Mutating a minibinder against a helix-turn-helix DNA binding domain protein

The target was a helix-turn-helix DNA binding domain protein from unclassified Zierdtviridae.

Target sequence: MTAPIQRPGLQTWKNAPRKPHRVMSLNVCVEPSSEGWAAYLTAYPSLDPIHVRSLDHVARAVRKHAADHTGRPIESYRIRKITVTIPRQES

Starting minibinder: EEEEEEEEDEETVSYEKIASAILALLEKIAKGKGKNAKGRFTFEFDDGDDIVFIEVEFYELSPEAFKQLQKFLRKQARKNRIRFRLYREDQ

Here is the predicted structure of the unmutated complex.
Amino acid sequence: MTAPIQRPGLQTWKNAPRKPHRVMSLNVCVEPSSEGWAAYLTAYPSLDPIHVRSLDHVARAVRKHAADHTGRPIESYRIRKITVTIPRQES
Amino acid sequence: EEEEEEEEDEETVSYEKIASAILALLEKIAKGKGKNAKGRFTFEFDDGDDIVFIEVEFYELSPEAFKQLQKFLRKQARKNRIRFRLYREDQ
């Protein structure tokens, strides 16, 4: 009687699942762009590429991009392969 | 200075930290002044816990930069479960 009684029905959001049911693997292709790097998800060819300024941001950025596209949590995605291609300069 | 202590969550992003460090070095080699590396850099991950395989093919790379990268990758392979293949396109 010293503490108020809390109703338990308002806490559903704090019990998020520990892990997604299935983790999807992403294959990523990266090319130079005028402002850094452009990363493409090969499984989603119609999805616009993501632009990052540094290669060390690619893995997280593409996982977030896939998660935003599908509406799933970022934990649903993992990187399987990153391929970076730097072509020869053209005249 | 420095100082972001990453104490956040090592369980889900450890492969991203290792991959990011290697990718950052590759970017410095690829875009460093006086060093012009062109090629294809492939990183494969197993379950997202380890970098399983790194393949680097250079179309252009100075011998100094090649030796620097080889030394770095050998050091990483001793500390982590990383296998790598590094070669230049012979000209």

All structures and outcomes here were predicted rather than measured, and real binding may differ.

1. Mutating the binder's glutamate 16 to tryptophan and phenylalanine 43 to tyrosine gave worse predicted binding than the starting design, the initial reference. Glu16, in the first helix, had packed against target Ala59, Arg60 and Arg63, forming a salt bridge with Arg63. Phe43, in the first strand, had shared a backbone hydrogen bond with target Ile82. The variant could not be placed reliably, so its contacts were unknown.

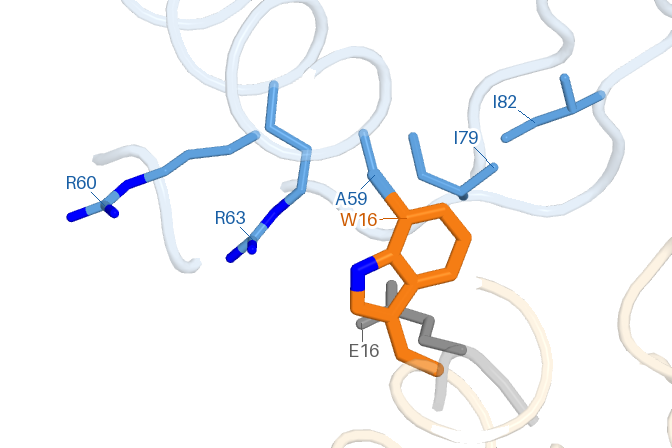
Glutamate 16 to tryptophan, with the old side chain in gray, the new one in orange and target residues, including Ala59, Arg60 and Arg63, in blue. Throughout, dashed lines are the polar contacts of just the one model drawn; the text follows the consensus of the predictions, so the two can differ.

2. The predicted effect of glutamate 16 to tryptophan with phenylalanine 45 to glutamate was reduced target engagement. Phe45, in the binder's first strand, had rested against target Ile79, Arg80 and Ile82. No dependable pose emerged, but a carboxylate beside those isoleucines could have been costly, as could losing the salt bridge at position 16.

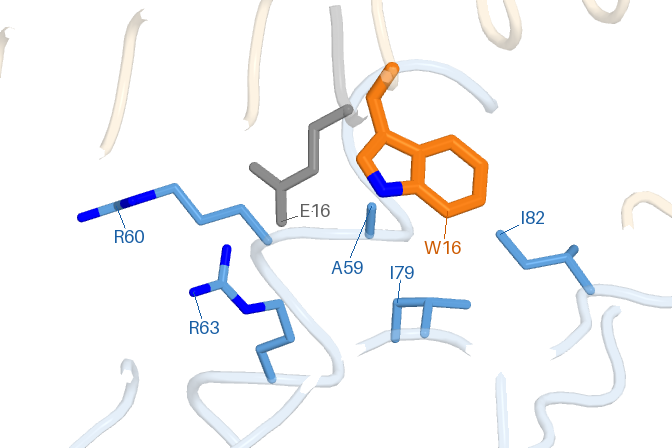
Glutamate 16 to tryptophan, with target Ala59, Arg60, Arg63, Ile79 and Ile82.

3. On the next prediction, glutamate 16 to tyrosine with phenylalanine 43 to glutamate would make binding weaker. Tyrosine could not reproduce the charge pairing with target Arg63, and glutamate put a charge on the strand opposite hydrophobic target Ile82. With the binder's position uncertain, either explanation remained possible.

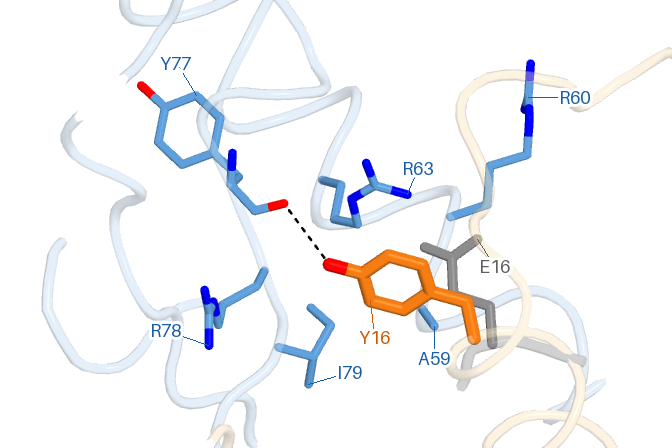
Glutamate 16 to tyrosine, near target Ala59, Arg60, Arg63 and Tyr77.

4. For glutamate 16 to leucine with phenylalanine 41 to leucine, the computed binding outlook was neutral, and the reference stood. In a shifted pose, binder Leu16 touched target Ala59 and Arg63 without a salt bridge, while Leu41 kept the first strand's backbone hydrogen bond to target Val84. The salt bridge thus seemed dispensable, making its loss an incomplete explanation for the earlier results.

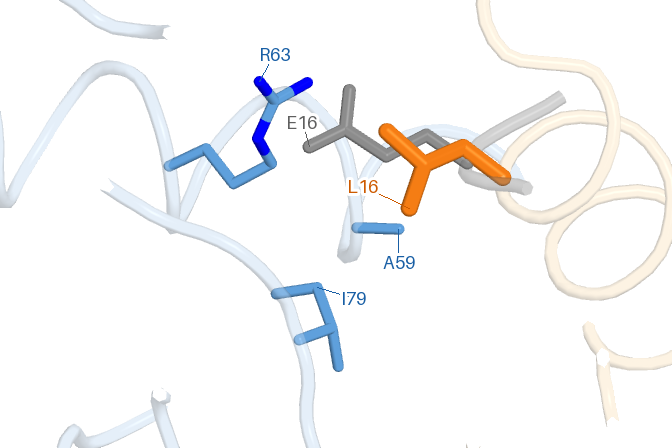
Glutamate 16 to leucine, with the old binder overlaid on the new pose beside target Ala59, Arg63 and Ile79.

5. With phenylalanine 45 to leucine and glutamate 60 to aspartate in place, modelled binding stayed level, and neither was kept. Leu45 held none of the phenylalanine's contacts consistently, and binder loop position 60 had no lasting partner before or after. Binder Ala24 gained packing against target Asp56, which may have offset the loss.

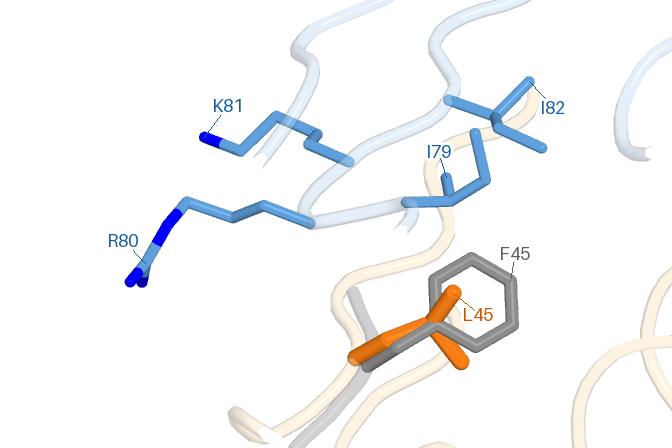
Phenylalanine 45 to leucine, opposite target Ile79, Arg80, Lys81 and Ile82.

6. Relative to the reference, phenylalanine 41 to glutamine with phenylalanine 45 to glutamate was predicted to bind worse. The phenylalanines had made backbone hydrogen bonds to target Val84 and Arg80, respectively, whereas the variant had no trustworthy placement. Polar residues could in principle make the same bonds, so the strand probably needed hydrophobic side chains for packing or for its own fold.

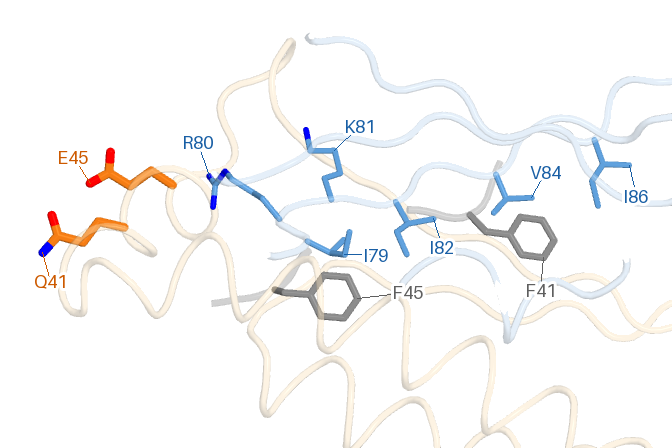
Phenylalanine 45 to glutamate and phenylalanine 41 to glutamine, overlaid on the earlier pose near target Ile79, Arg80, Ile82 and Val84.

7. Glutamate 27 to tryptophan with phenylalanine 45 to asparagine reduced the expected engagement. Glu27, in the binder's first helix, had packed against target Trp37 and Leu55, hydrogen bonding to the former and to the latter's backbone. The new arrangement was unresolved. Crowding by the tryptophan was plausible, as was another penalty for a polar residue at position 45.

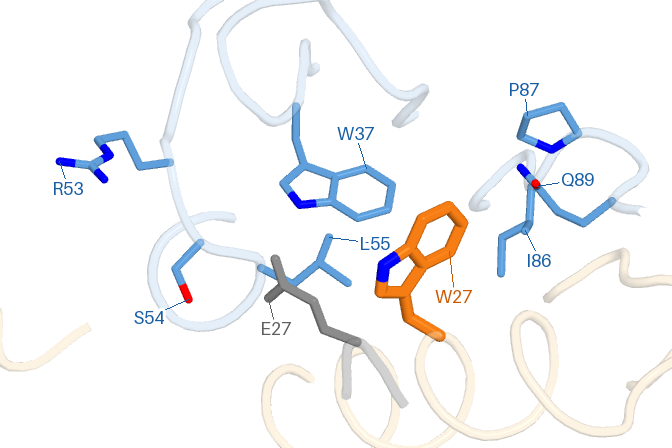
Glutamate 27 to tryptophan, near target Trp37, Arg53, Leu55 and Ile86.

8. As modelled, serine 20 to tyrosine with threonine 42 to leucine would weaken binding. Ser20, on the binder's helix, had sat against target Asp56 and hydrogen bonded to its backbone, while Thr42, on the strand, had touched target Lys81. No reliable complex was found. Tyrosine may have been too large, or leucine less suited to a strand than beta-branched threonine.

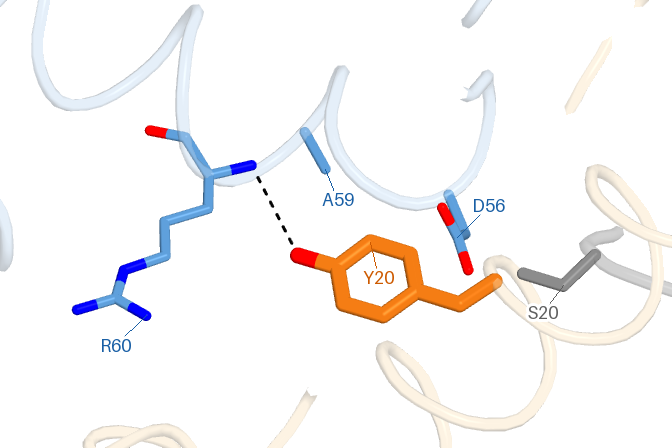
Serine 20 to tyrosine, beside target Asp56, Ala59 and Arg60.

9. The predicted outlook for alanine 24 to leucine with phenylalanine 45 to tyrosine was neutral, leaving the reference unchanged. On the binder's helix, Leu24 packed against target Asp56, which alanine had only grazed. Tyr45 kept the backbone bond to target Arg80 but lost the phenylalanine's packing. Together with step 5, this suggested that position 45 tolerated large, mostly nonpolar side chains.

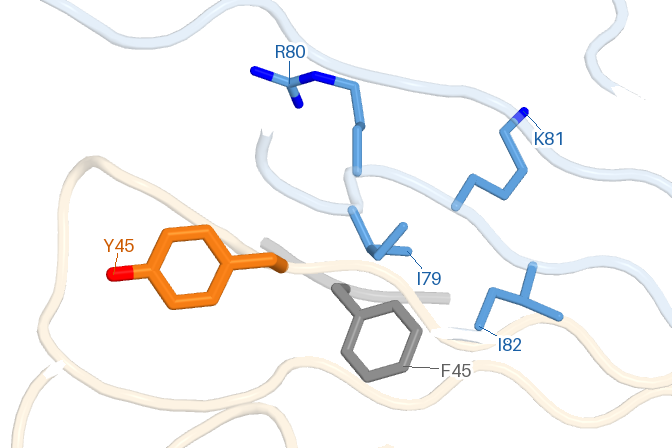
Phenylalanine 45 to tyrosine, alongside target Ile79 through Ile82.

10. With aspartate 9 to glutamate and glutamate 27 to asparagine in place, predicted binding rose, and this became the reference. Loop position 9 made no persistent target contact either way, and Asn27 gave up the glutamate's contacts with target Trp37 and Leu55. The pose shifted: binder Tyr15 now hydrogen bonded to the backbone of target Leu55 and packed against target Ile82, while binder Leu23 reached target Trp37. Binder Glu16 lost its packing with target Ala59 and its salt bridge, and binder Ser20 its bond to target Asp56. Removing Glu27 may have freed the helix to make more hydrophobic contact, although neither mutation was tested alone.

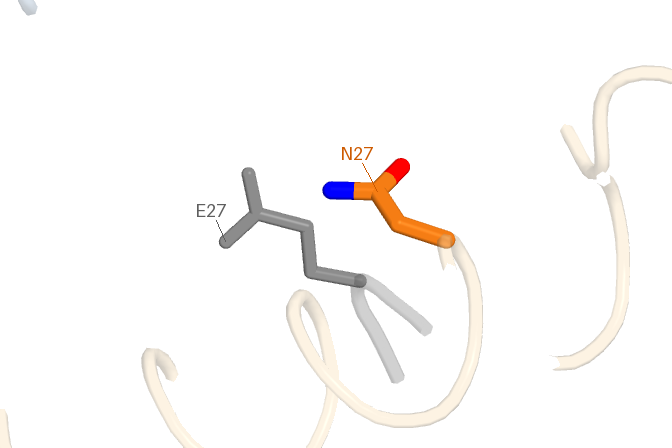
Glutamate 27 to asparagine, with the old binder overlaid on the new pose and no target residue near enough to draw.

11. Against this reference, glutamate 16 to methionine with threonine 42 to tryptophan was expected to bind worse. Glu16 had been lying against target Leu55 and the similarly charged Asp56, while Thr42 had touched target Lys81 and hydrogen bonded to target Thr83. The variant gave no convincing pose. Any relief of charge repulsion was perhaps outweighed by replacing threonine with a bulky ring.

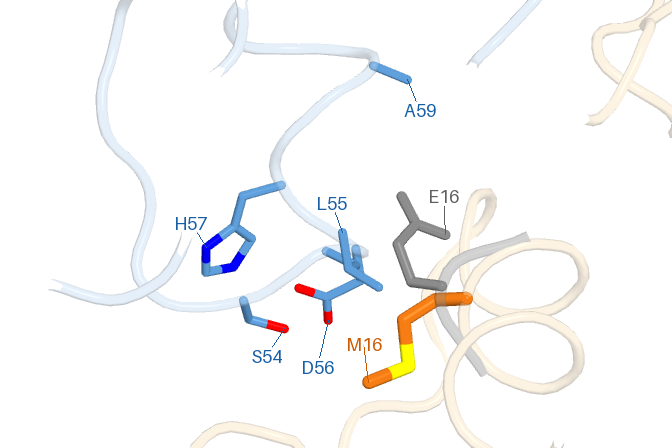
Glutamate 16 to methionine, near target Leu55, Asp56 and His57.

12. The computed effect of glutamate 44 to aspartate with phenylalanine 45 to threonine was a large drop in engagement. On the binder's strand, Glu44 had lain against target Lys81, and Phe45 had covered target Ile79 and Ile82 while pairing with the Arg80 backbone. The shorter replacements may have been unable to sustain that packing, though the complex was too uncertain to show it.

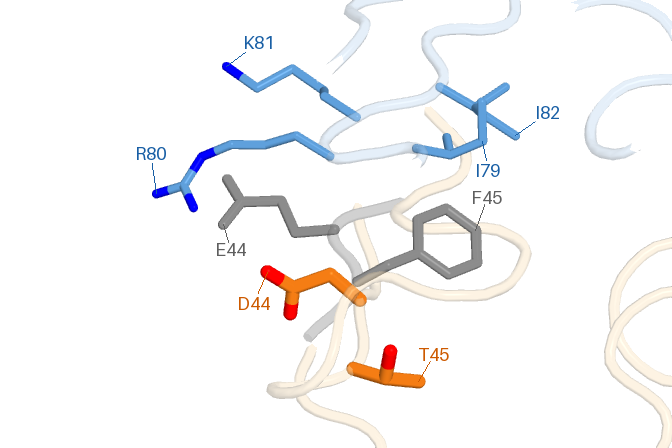
Phenylalanine 45 to threonine and glutamate 44 to aspartate, overlaid on the earlier pose beside target Ile79 through Ile82.

13. By prediction, isoleucine 18 to valine with tyrosine 59 to glutamate would make binding far weaker. Ile18, in the binder's first helix, had no regular target partner, and Tyr59, in its second strand, had packed against target Arg88. The variant could not be positioned with confidence. So little direct contact hardly explained the drop, and damage to the binder's own packing was a possibility.

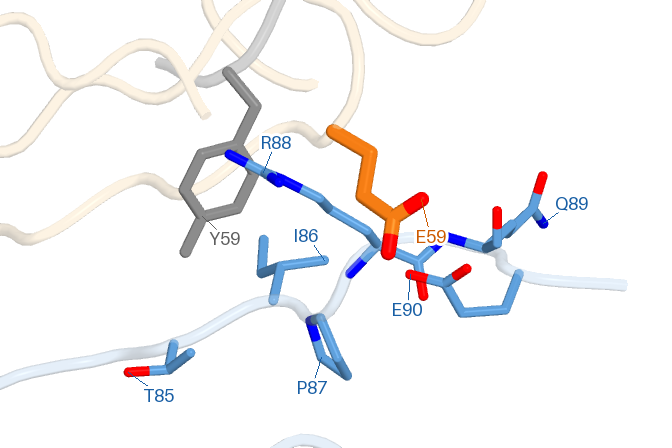
Tyrosine 59 to glutamate, overlaid on the earlier pose near target Ile86, Pro87 and Arg88.

14. For tyrosine 15 to phenylalanine with lysine 38 to serine, the modelled outlook was positive, and both entered the reference. On the helix, Phe15 lost the hydrogen bond to target Leu55 but still packed against Leu55 and Ile82, and added target Val84. On the first strand, Lys38 had touched target Pro87, Arg88 and Gln89, whereas Ser38 touched only Arg88. A ring without a hydroxyl plausibly suited the hydrophobic patch, and removing a positive charge beside the arginine may also have helped.

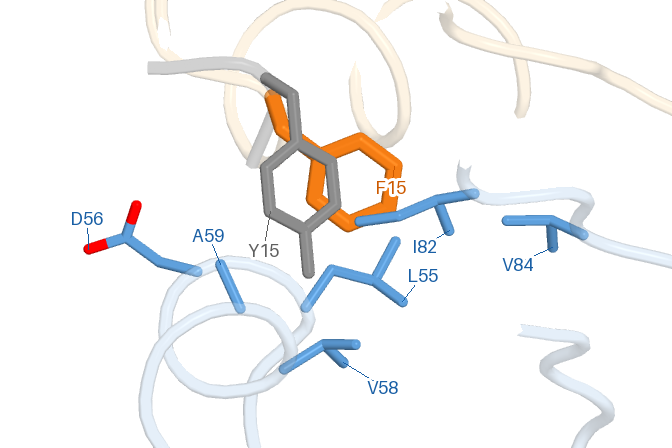
Tyrosine 15 to phenylalanine, among target Leu55, Val58, Ile82 and Val84.

15. With phenylalanine 41 to leucine and phenylalanine 43 to leucine in place, predicted binding fell. The leucines kept their backbone bonds to target Val84 and Ile82, and Leu41 still packed against Val84, but the pose moved. Binder Ser20 regained its contacts with target Asp56 and binder Asn27 met target Trp37, while Glu16 left Asp56 and Phe15 came away from target Leu55 and Ile82. The smaller strand residues may have changed how the helix sat over the hydrophobic patch.

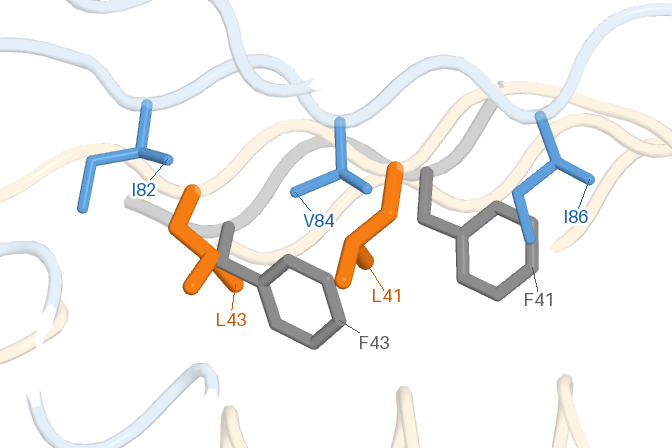
Phenylalanines 41 and 43 to leucine, opposite target Ile82, Val84 and Ile86.

16. Relative to the reference, phenylalanine 41 to leucine with glutamate 60 to lysine was predicted to bind better, and both were carried forward. The contacts did not explain why. Leu41 kept its backbone bond to target Val84 but lost the packing there, and binder Thr42 lost its hydrogen bond to target Thr83. Lys60 brought a like charge near target Arg88, which the glutamate had scarcely reached. The result did point to position 43 as the likelier problem in step 15.

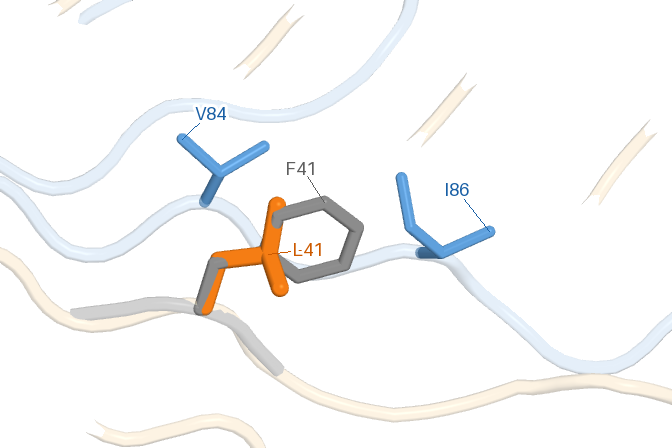
Phenylalanine 41 to leucine, beside target Val84 and Ile86.

17. Serine 20 to threonine with arginine 40 to threonine left expected engagement comparable to the reference, and neither was adopted. Either residue at binder position 20 only brushed target Leu55. On the strand, Thr40 leaned on target Thr85 where Arg40 had leaned on target Thr83, apparently an even trade.

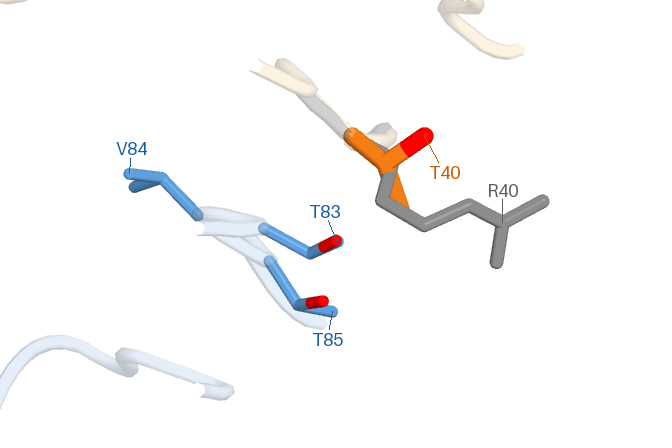
Arginine 40 to threonine, across from target Thr83, Val84 and Thr85.

18. On this prediction, aspartate 47 to glutamate with valine 52 to alanine would make binding weaker. Asp47, in a binder loop, had formed a salt bridge with target Arg78, which Glu47 hardly contacted despite its identical charge. Position 52, in the second strand, had no stable target contact in either form, but binder Phe15 lost its packing with target Val84. Poorer salt bridge geometry or looser internal packing could have been responsible.

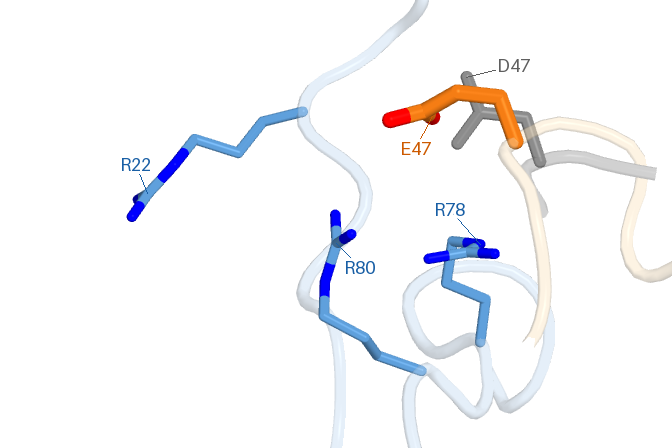
Aspartate 47 to glutamate, near target Arg22, Arg78 and Arg80.

19. The computed outlook for threonine 12 to serine with threonine 42 to isoleucine was neutral, so the reference stood. Loop position 12 had no consistent target contact before or after, and Ile42 packed against target Lys81 as threonine had. Their shared beta-branched shape may have mattered more than the hydroxyl.

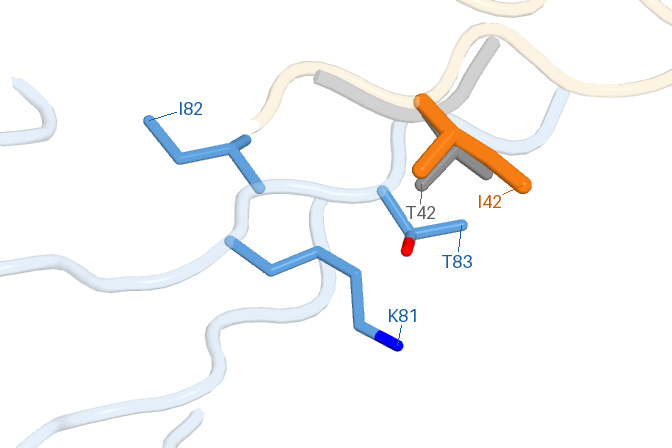
Threonine 42 to isoleucine, beside target Lys81, Ile82 and Thr83.

The best design came from step 16. It carried aspartate 9 to glutamate, tyrosine 15 to phenylalanine, glutamate 27 to asparagine, lysine 38 to serine, phenylalanine 41 to leucine and glutamate 60 to lysine. It was predicted to bind far better than the starting design, with moderate confidence in its interface.

Final sequence: EEEEEEEEEEETVSFEKIASAILALLNKIAKGKGKNASGRLTFEFDDGDDIVFIEVEFYKLSPEAFKQLQKFLRKQARKNRIRFRLYREDQ

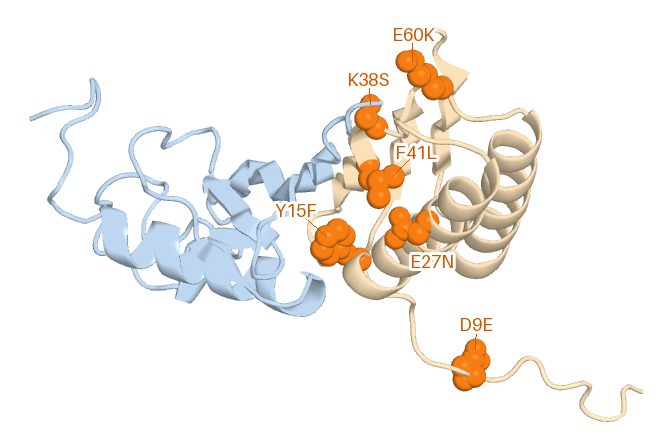
The whole final complex, with the target in pale blue, the binder in pale orange and side chains that differ from the start as orange spheres.

Overall, the predictions favored a binder strand paired with the target's strand, with backbone hydrogen bonds from binder Gly39, Leu41, Phe43 and Phe45 to target Ile86, Val84, Ile82 and Arg80. Alongside it they favored hydrophobic cover: binder Phe15 on target Leu55, Ile82 and Val84, Leu23 on target Trp37 and Ile86, Phe45 on target Ile79 and Ile82, and Phe58 on target Ile86. At one end, binder Asp47 and Asp49 formed salt bridges with target Arg78, and at the other, small, neutral Ser38 sat against target Arg88.

Because mutations came in pairs, preferences at single binder positions remained inferences. The predictions favored phenylalanine at 15 and 43, leucine or phenylalanine at 41, a beta-branched residue at 42, a large, mostly nonpolar one at 45, and asparagine over glutamate at 27. They disfavored designs with aromatic residues at 16, 20 or 27, with glutamine at 41, or with charged or small polar residues at 45, as well as those that replaced Asp47 or Tyr59 while trimming hydrophobic residues that might support the binder's fold.